# Reading a minibinder interface, mutation by mutation

The target is an AB hydrolase-1 domain-containing protein from Coprobacillaceae.

Target sequence: MKIYYEIHGEGFPVFLLHGNQENRKIYDQLIHDLKGYQLIAVDTRYHGKSVKEGELSLHQFALDIKELADELSFDEYDIIGFSDGANIGLTLSLLDQRLKHMVLMSPNSSPKGLKGYIRFMIHLNVLLSIPFTFYNKKAKRIRRLNQFMLKEPHFTQDELEHIMIPVLLLSGERDMIKKEDIDYLSSSLKYCVSKCLNSTHFLLEDAYKEVLKEIRGFLYACHQN

Starting binder sequence: MSLVLFFAILIYLIFRKKGGTYRQAKDHLDLLFGYDSDEDDEDDRQLRQFLQAVKDDAENSNDEDDKEEKEDSKAAKFIRKALS

This is the structural model for those sequences.
Amino acid sequence: MKIYYEIHGEGFPVFLLHGNQENRKIYDQLIHDLKGYQLIAVDTRYHGKSVKEGELSLHQFALDIKELADELSFDEYDIIGFSDGANIGLTLSLLDQRLKHMVLMSPNSSPKGLKGYIRFMIHLNVLLSIPFTFYNKKAKRIRRLNQFMLKEPHFTQDELEHIMIPVLLLSGERDMIKKEDIDYLSSSLKYCVSKCLNSTHFLLEDAYKEVLKEIRGFLYACHQN
Amino acid sequence: MSLVLFFAILIYLIFRKKGGTYRQAKDHLDLLFGYDSDEDDEDDRQLRQFLQAVKDDAENSNDEDDKEEKEDSKAAKFIRKALS
């Protein structure tokens, strides 16, 4: 199996997608508290127990989820994505019509959507790690995953405007993503509710109760007939 | 000490020297190094222990703890042991 996942609960299927350099376990508390859905906690490519090879791109990560939906025989599903996982959700919505609703936590439209000092720190991390990558496979993977944050995504306004599914966009008041980029995303997405929480970038740690409330409300509204 | 752990400690120290809070230090280390538990060797275990110590310090801090490294800080204790 190339992509590791765990299934919790029963109901409408929802993929839980973690951020860059994380794994499925960031969703442990949400899995405990969010009832009534079939939650699929995924380790994306290069992360956790999943394969550490192949193309390192949002496109490939989205194709992995599309293939998993095929394997699990899902007709329809939702996504809850954090950071890189939110960007995977956006990418997947352009590739798979089975995706019906998305919760996006702290996405960005492009690398320039990251605050300048964050981009600088990522560049410095990549630069300073080069001598160490000759000795350490883990250092090579960390460098590649940091480089990835500097290369992707690149969502155009036209692409965002063609996303016709409901989106809940959550962000932090002290986020690592520029407010201007969050505003660009929310204004370009046709069916978007955007909420800025009293939190850093790490919404599930700093504003968990508010995140849970917003997710519950959004999914309940989406699945009403 | 592994190269990855040394780099993580260096970034932590630079950030704390610039007056960053325990919470801010944790958030930036989480961005750059994250969590990856599939490594078998001592280097992964030590990095995880350090990142956990930084997280613990952030959870035990308040708005008034933002400028000085406390002697009982878990991250500071870890660093002293690692450099000894």

All structures and binding effects here are computational predictions, not experimental measurements.

## Helices 1 and 2

The first variant carries L32R, and its predicted consequence is a loss of binding against the reference, meaning the best design so far, here the starting binder. In binder helix 2, L32 nestles against target M121, I122 and N125 while its backbone hydrogen-bonds to Q21 and N146. With arginine, the binder cannot be placed reliably. A long, charged side chain probably suits this largely hydrophobic site poorly.

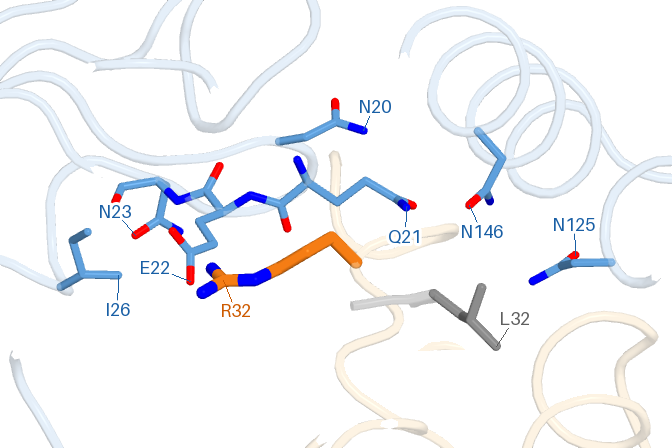
L32R overlaid on the reference pose, with the old side chain gray, the new one orange, and target residues including Q21, N125 and N146 blue. In every panel, a dashed line is a polar contact in that particular model; the discussion ignores those that don't recur across predictions.

In silico, the L3A variant's affinity is on par with the reference. L3, near the start of binder helix 1, lies against target F132 and Y135. Alanine reaches only F132, and binder L32 loses its packing against target N125. Leucine's extra bulk seems to contribute little at position 3, and the reference stands.

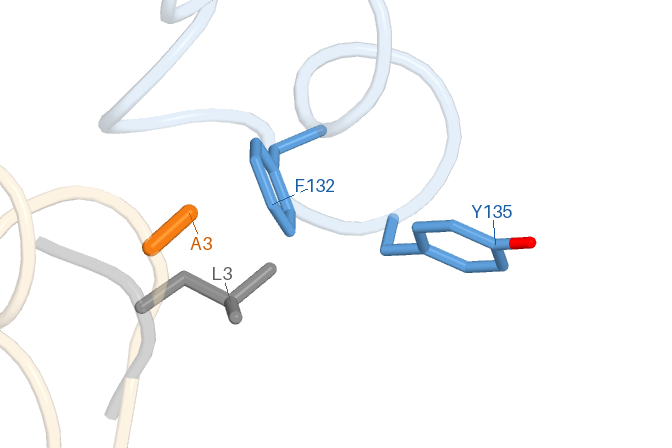
L3A beside target F132 and Y135.

## The loop between helices 2 and 3

Following E39D, the modelled complex shows essentially unchanged binding. Binder E39 only grazes target K138, whereas the shorter aspartate forms salt bridges with K138 and R141. Exposed ion pairs compete with water, which may limit their value, and binder L3 also loses contact with target Y135. The mutation is not kept.

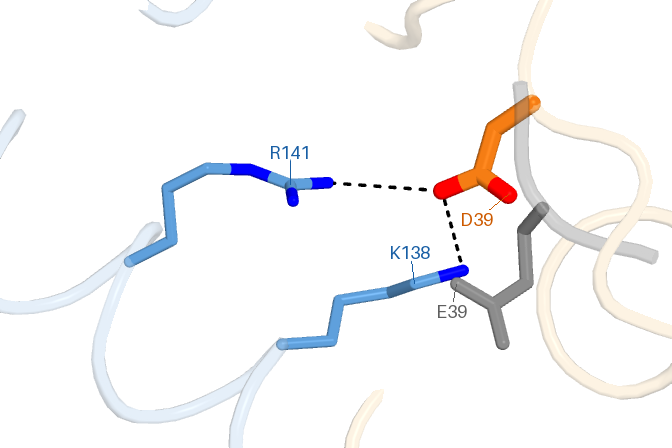
E39D with target K138 and R141.

The Y35D variant is predicted to bind about as strongly as the reference. Both residues make a backbone-to-backbone hydrogen bond with target Q21, which plausibly explains why the aromatic ring is dispensable. Nearby packing shifts in both directions: binder F7 gains target F132, for instance, while binder L3 loses target Y135. The binder retains Y35.

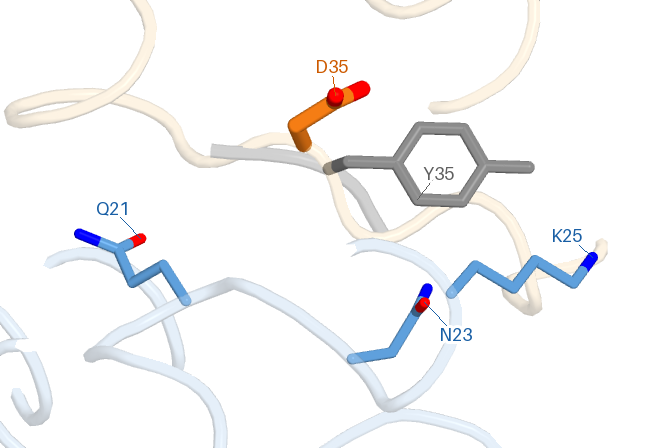
Y35D near target Q21, N23 and K25.

## Along the target's M121–F132 helix

When F7N is introduced, the predicted complex is far tighter, and this variant becomes the reference. Binder F7 rests against target N125 and L128. Asparagine still touches L128 and adds a hydrogen bond to its backbone, which a phenyl ring cannot offer. Binder L10 and I11 now also reach target L128, and I11 meets target N125, although binder H28 loses target M121. The smaller side chain may let helix 1 settle closer, so the benefit could come from its neighbours as well as from the new bond.

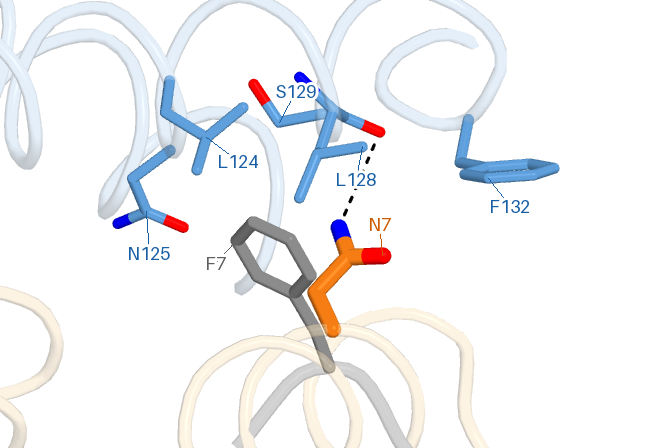
F7N among target L124, N125, L128, S129 and F132.

Carrying L32P, the binder is expected to bind far less well than the reference. Binder L32 still contacts target M121, I122 and N125, and its backbone now bonds to N125 as well as Q21 and N146. The proline variant yields no trustworthy bound arrangement and is set aside. Proline lacks an amide hydrogen and restricts the backbone, so it may distort this part of helix 2 while also removing leucine's packing.

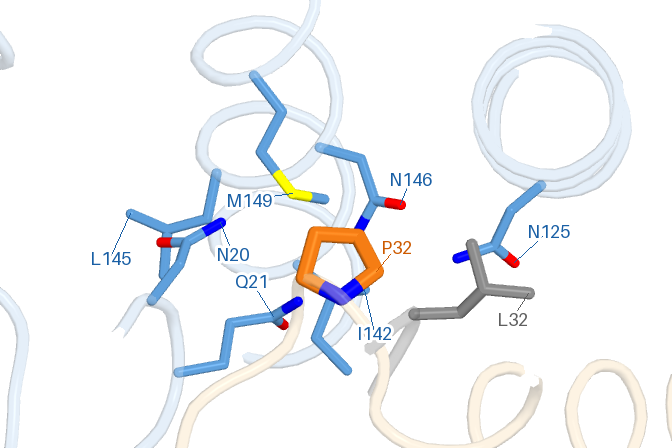
L32P overlaid on the reference pose, near target Q21, N125, I142 and N146.

For L32M, the computed effect on complex formation is a loss. Methionine preserves the contacts with target M121 and I122 and the backbone bonds to Q21 and N146, but gives up both packing and hydrogen bonding with N125. Hydrophobicity alone appears insufficient, and leucine's branched shape probably fits better. The binder keeps L32.

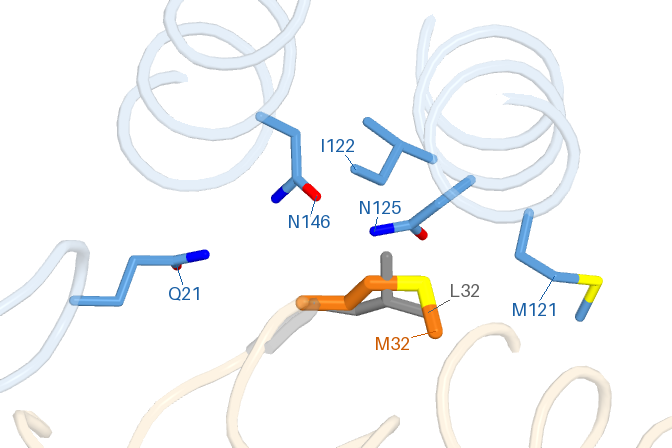
L32M with target Q21, M121, I122, N125 and N146.

## The tip of helix 1 and the polar side of helix 2

The L3P variant's computed affinity improves on the reference, and the mutation is carried forward. In the reference, binder L3 touches only target F132, whereas proline spreads across F132, Y135 and N136. Proline is generally well tolerated in a helix's first turn, where its missing amide hydrogen costs little. Its compact ring may also sit neatly against these aromatic side chains.

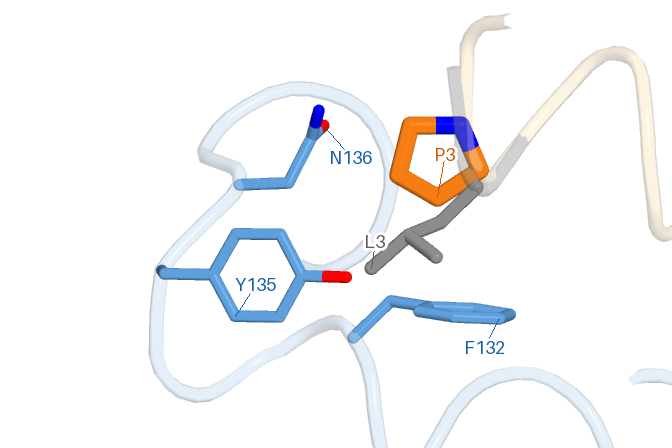
L3P beside target F132, Y135 and N136.

Following D30R, predicted binding is about the same. Binder D30 leans on target F202, close to the similarly charged E205. Arginine keeps that packing and forms salt bridges with target E22 and E205. Elsewhere, binder D38 pairs with target R24 and K25 but approaches the acidic target D43, and binder R23 loses its bridge to target D206. These changes may cancel, and the reference stands.

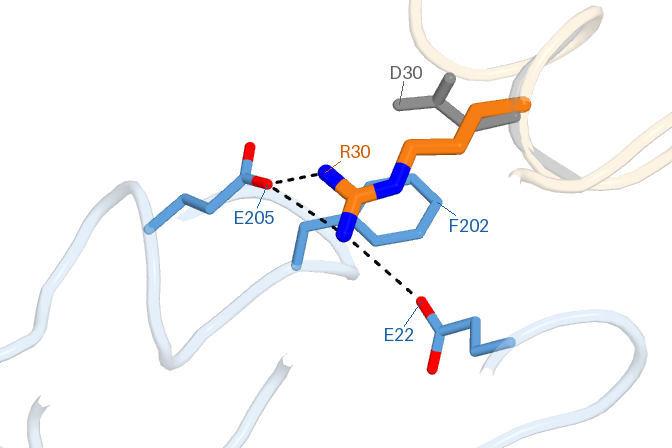
D30R with target E22, F202 and E205.

The P3V variant is predicted to bind less strongly than the reference. Valine retains target F132 but loses Y135 and N136. Binder N7 also parts from target F132, while binder F15 picks up target M121. Proline stays, and the comparison with leucine and valine suggests that its particular geometry matters more than simply being nonpolar.

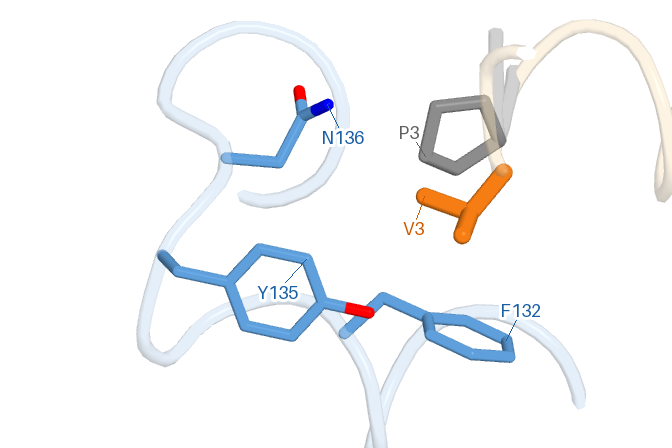
P3V beside target F132, Y135 and N136.

When D27H is introduced, the modelled complex is weaker. Aspartate and histidine both touch target T200 and F202, so the local contacts do not explain the result. Farther away, binder P3 loses target Y135, binder D36 loses its hydrogen bond to target N23, and binder D38 nears the like charge of target D43. These shifts may outweigh gains such as a salt bridge from binder E39 to target K138. The mutation is dropped.

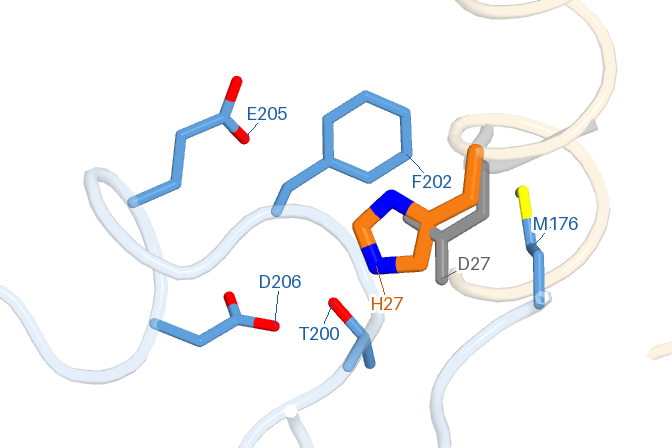
D27H among target M176, T200, F202, E205 and D206.

## Charged positions across the three helices

Carrying D44S, the binder shows improved predicted binding and becomes the reference. In binder helix 3, the salt bridge from D44 to target K138 gives way to a serine hydrogen bond. The binder loop adjusts too: S37 bonds to target N23, D38 pairs with target R24, and D36 trades packing against target E22 and H47 for N23. Binder P3 loses target Y135. A small, neutral residue may ease the crowding of negative charge in this acidic stretch of the binder while still engaging the lysine.

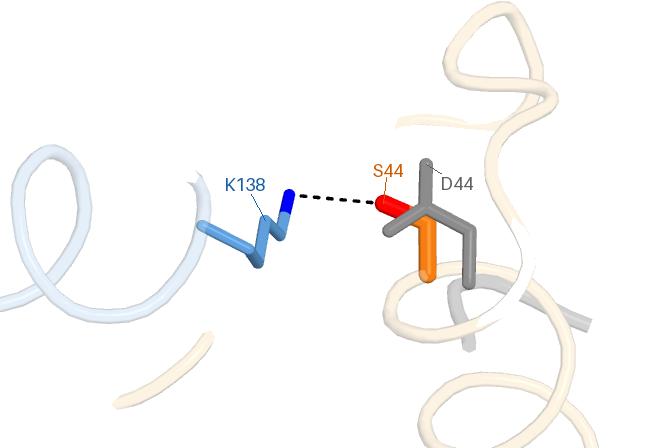
D44S with target K138.

D30R, tested on this serine-containing reference, makes no appreciable difference to predicted complex formation. Arginine again keeps target F202 and replaces the like-charge contact with bridges to E22 and E205, and binder R23 again loses target D206. The repetition supports the idea that one electrostatic interaction is being traded for another. The binder retains D30.

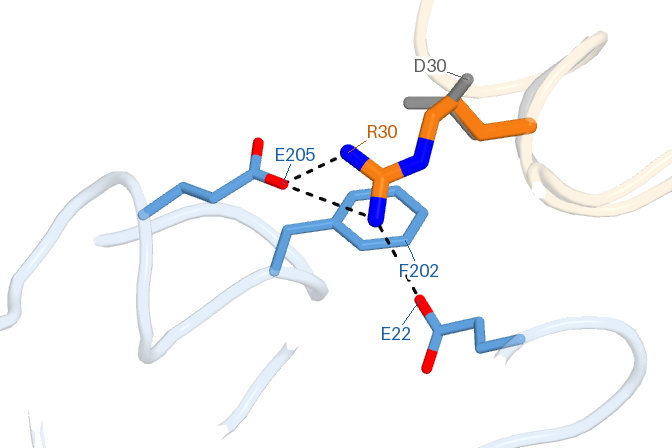
D30R in the D44S background, with target E22, F202 and E205.

In silico, the D43F variant's affinity falls far below that of the reference. Binder D43 hydrogen-bonds to target N136 and rests against K138, whereas phenylalanine merely brushes N136. The large nonpolar ring cannot replace that bond and apparently finds no compensating surface at this polar site. The aspartate stays.

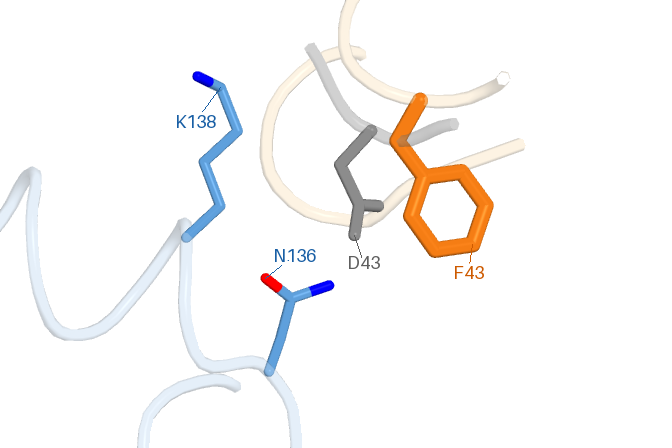
Binder mutation D43F near target N136 and K138.

Following K18L, the complex shows about the same computed binding. Neither lysine nor leucine at this helix 1 position makes a lasting contact with the target, which probably explains why removing the charge matters so little. The mutation is not kept.

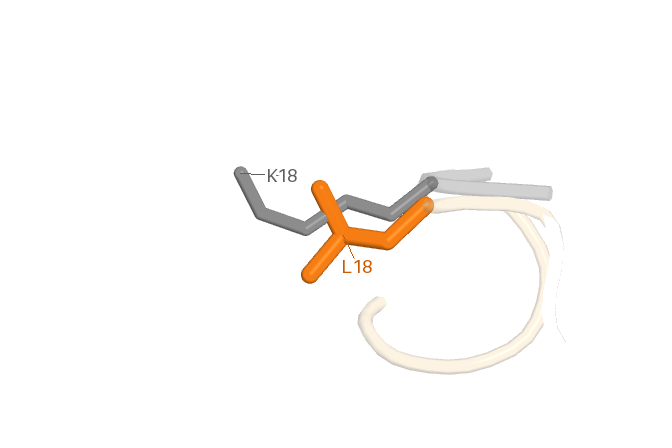
K18L, with no target residue close enough to be drawn.

## The interface as a whole

The best design carries L3P+F7N+D44S and is predicted to bind far better than the starting binder.

Final sequence: MSPVLFNAILIYLIFRKKGGTYRQAKDHLDLLFGYDSDEDDEDSRQLRQFLQAVKDDAENSNDEDDKEEKEDSKAAKFIRKALS

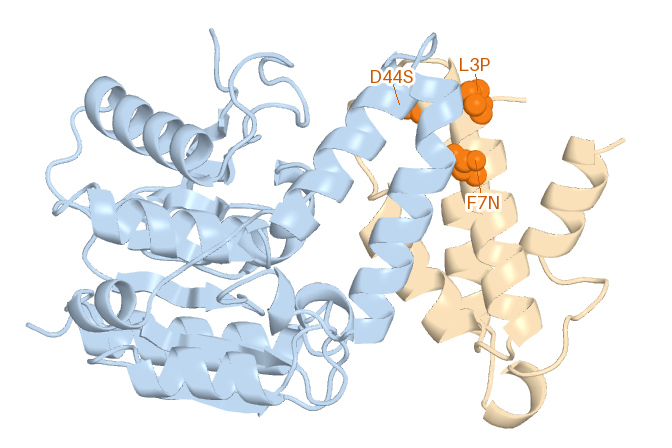
The whole final complex, with the target pale blue, the binder pale orange, and the side chains changed by L3P+F7N+D44S as orange spheres.

The predictions favor a hydrophobic centre held by backbone hydrogen bonds, with binder L31, L32 and F33 covering target M121, I122, I142 and M149. At binder position 32 they prefer leucine to arginine, methionine and especially proline. Along helix 1 they favor proline at position 3, against target F132 and N136, and a compact hydrogen-bond donor, asparagine, at position 7, with binder L10 and I11 packing against target L128.

Around target N136 and K138, the predictions favor small polar side chains: aspartate at binder position 43 and serine at 44. They argue against phenylalanine at binder positions 7 and 43, and are indifferent to the mutations tried at 18 and 35. They also caution against adding salt bridges for their own sake, since new ones at binder positions 30 and 39 bring no clear predicted gain.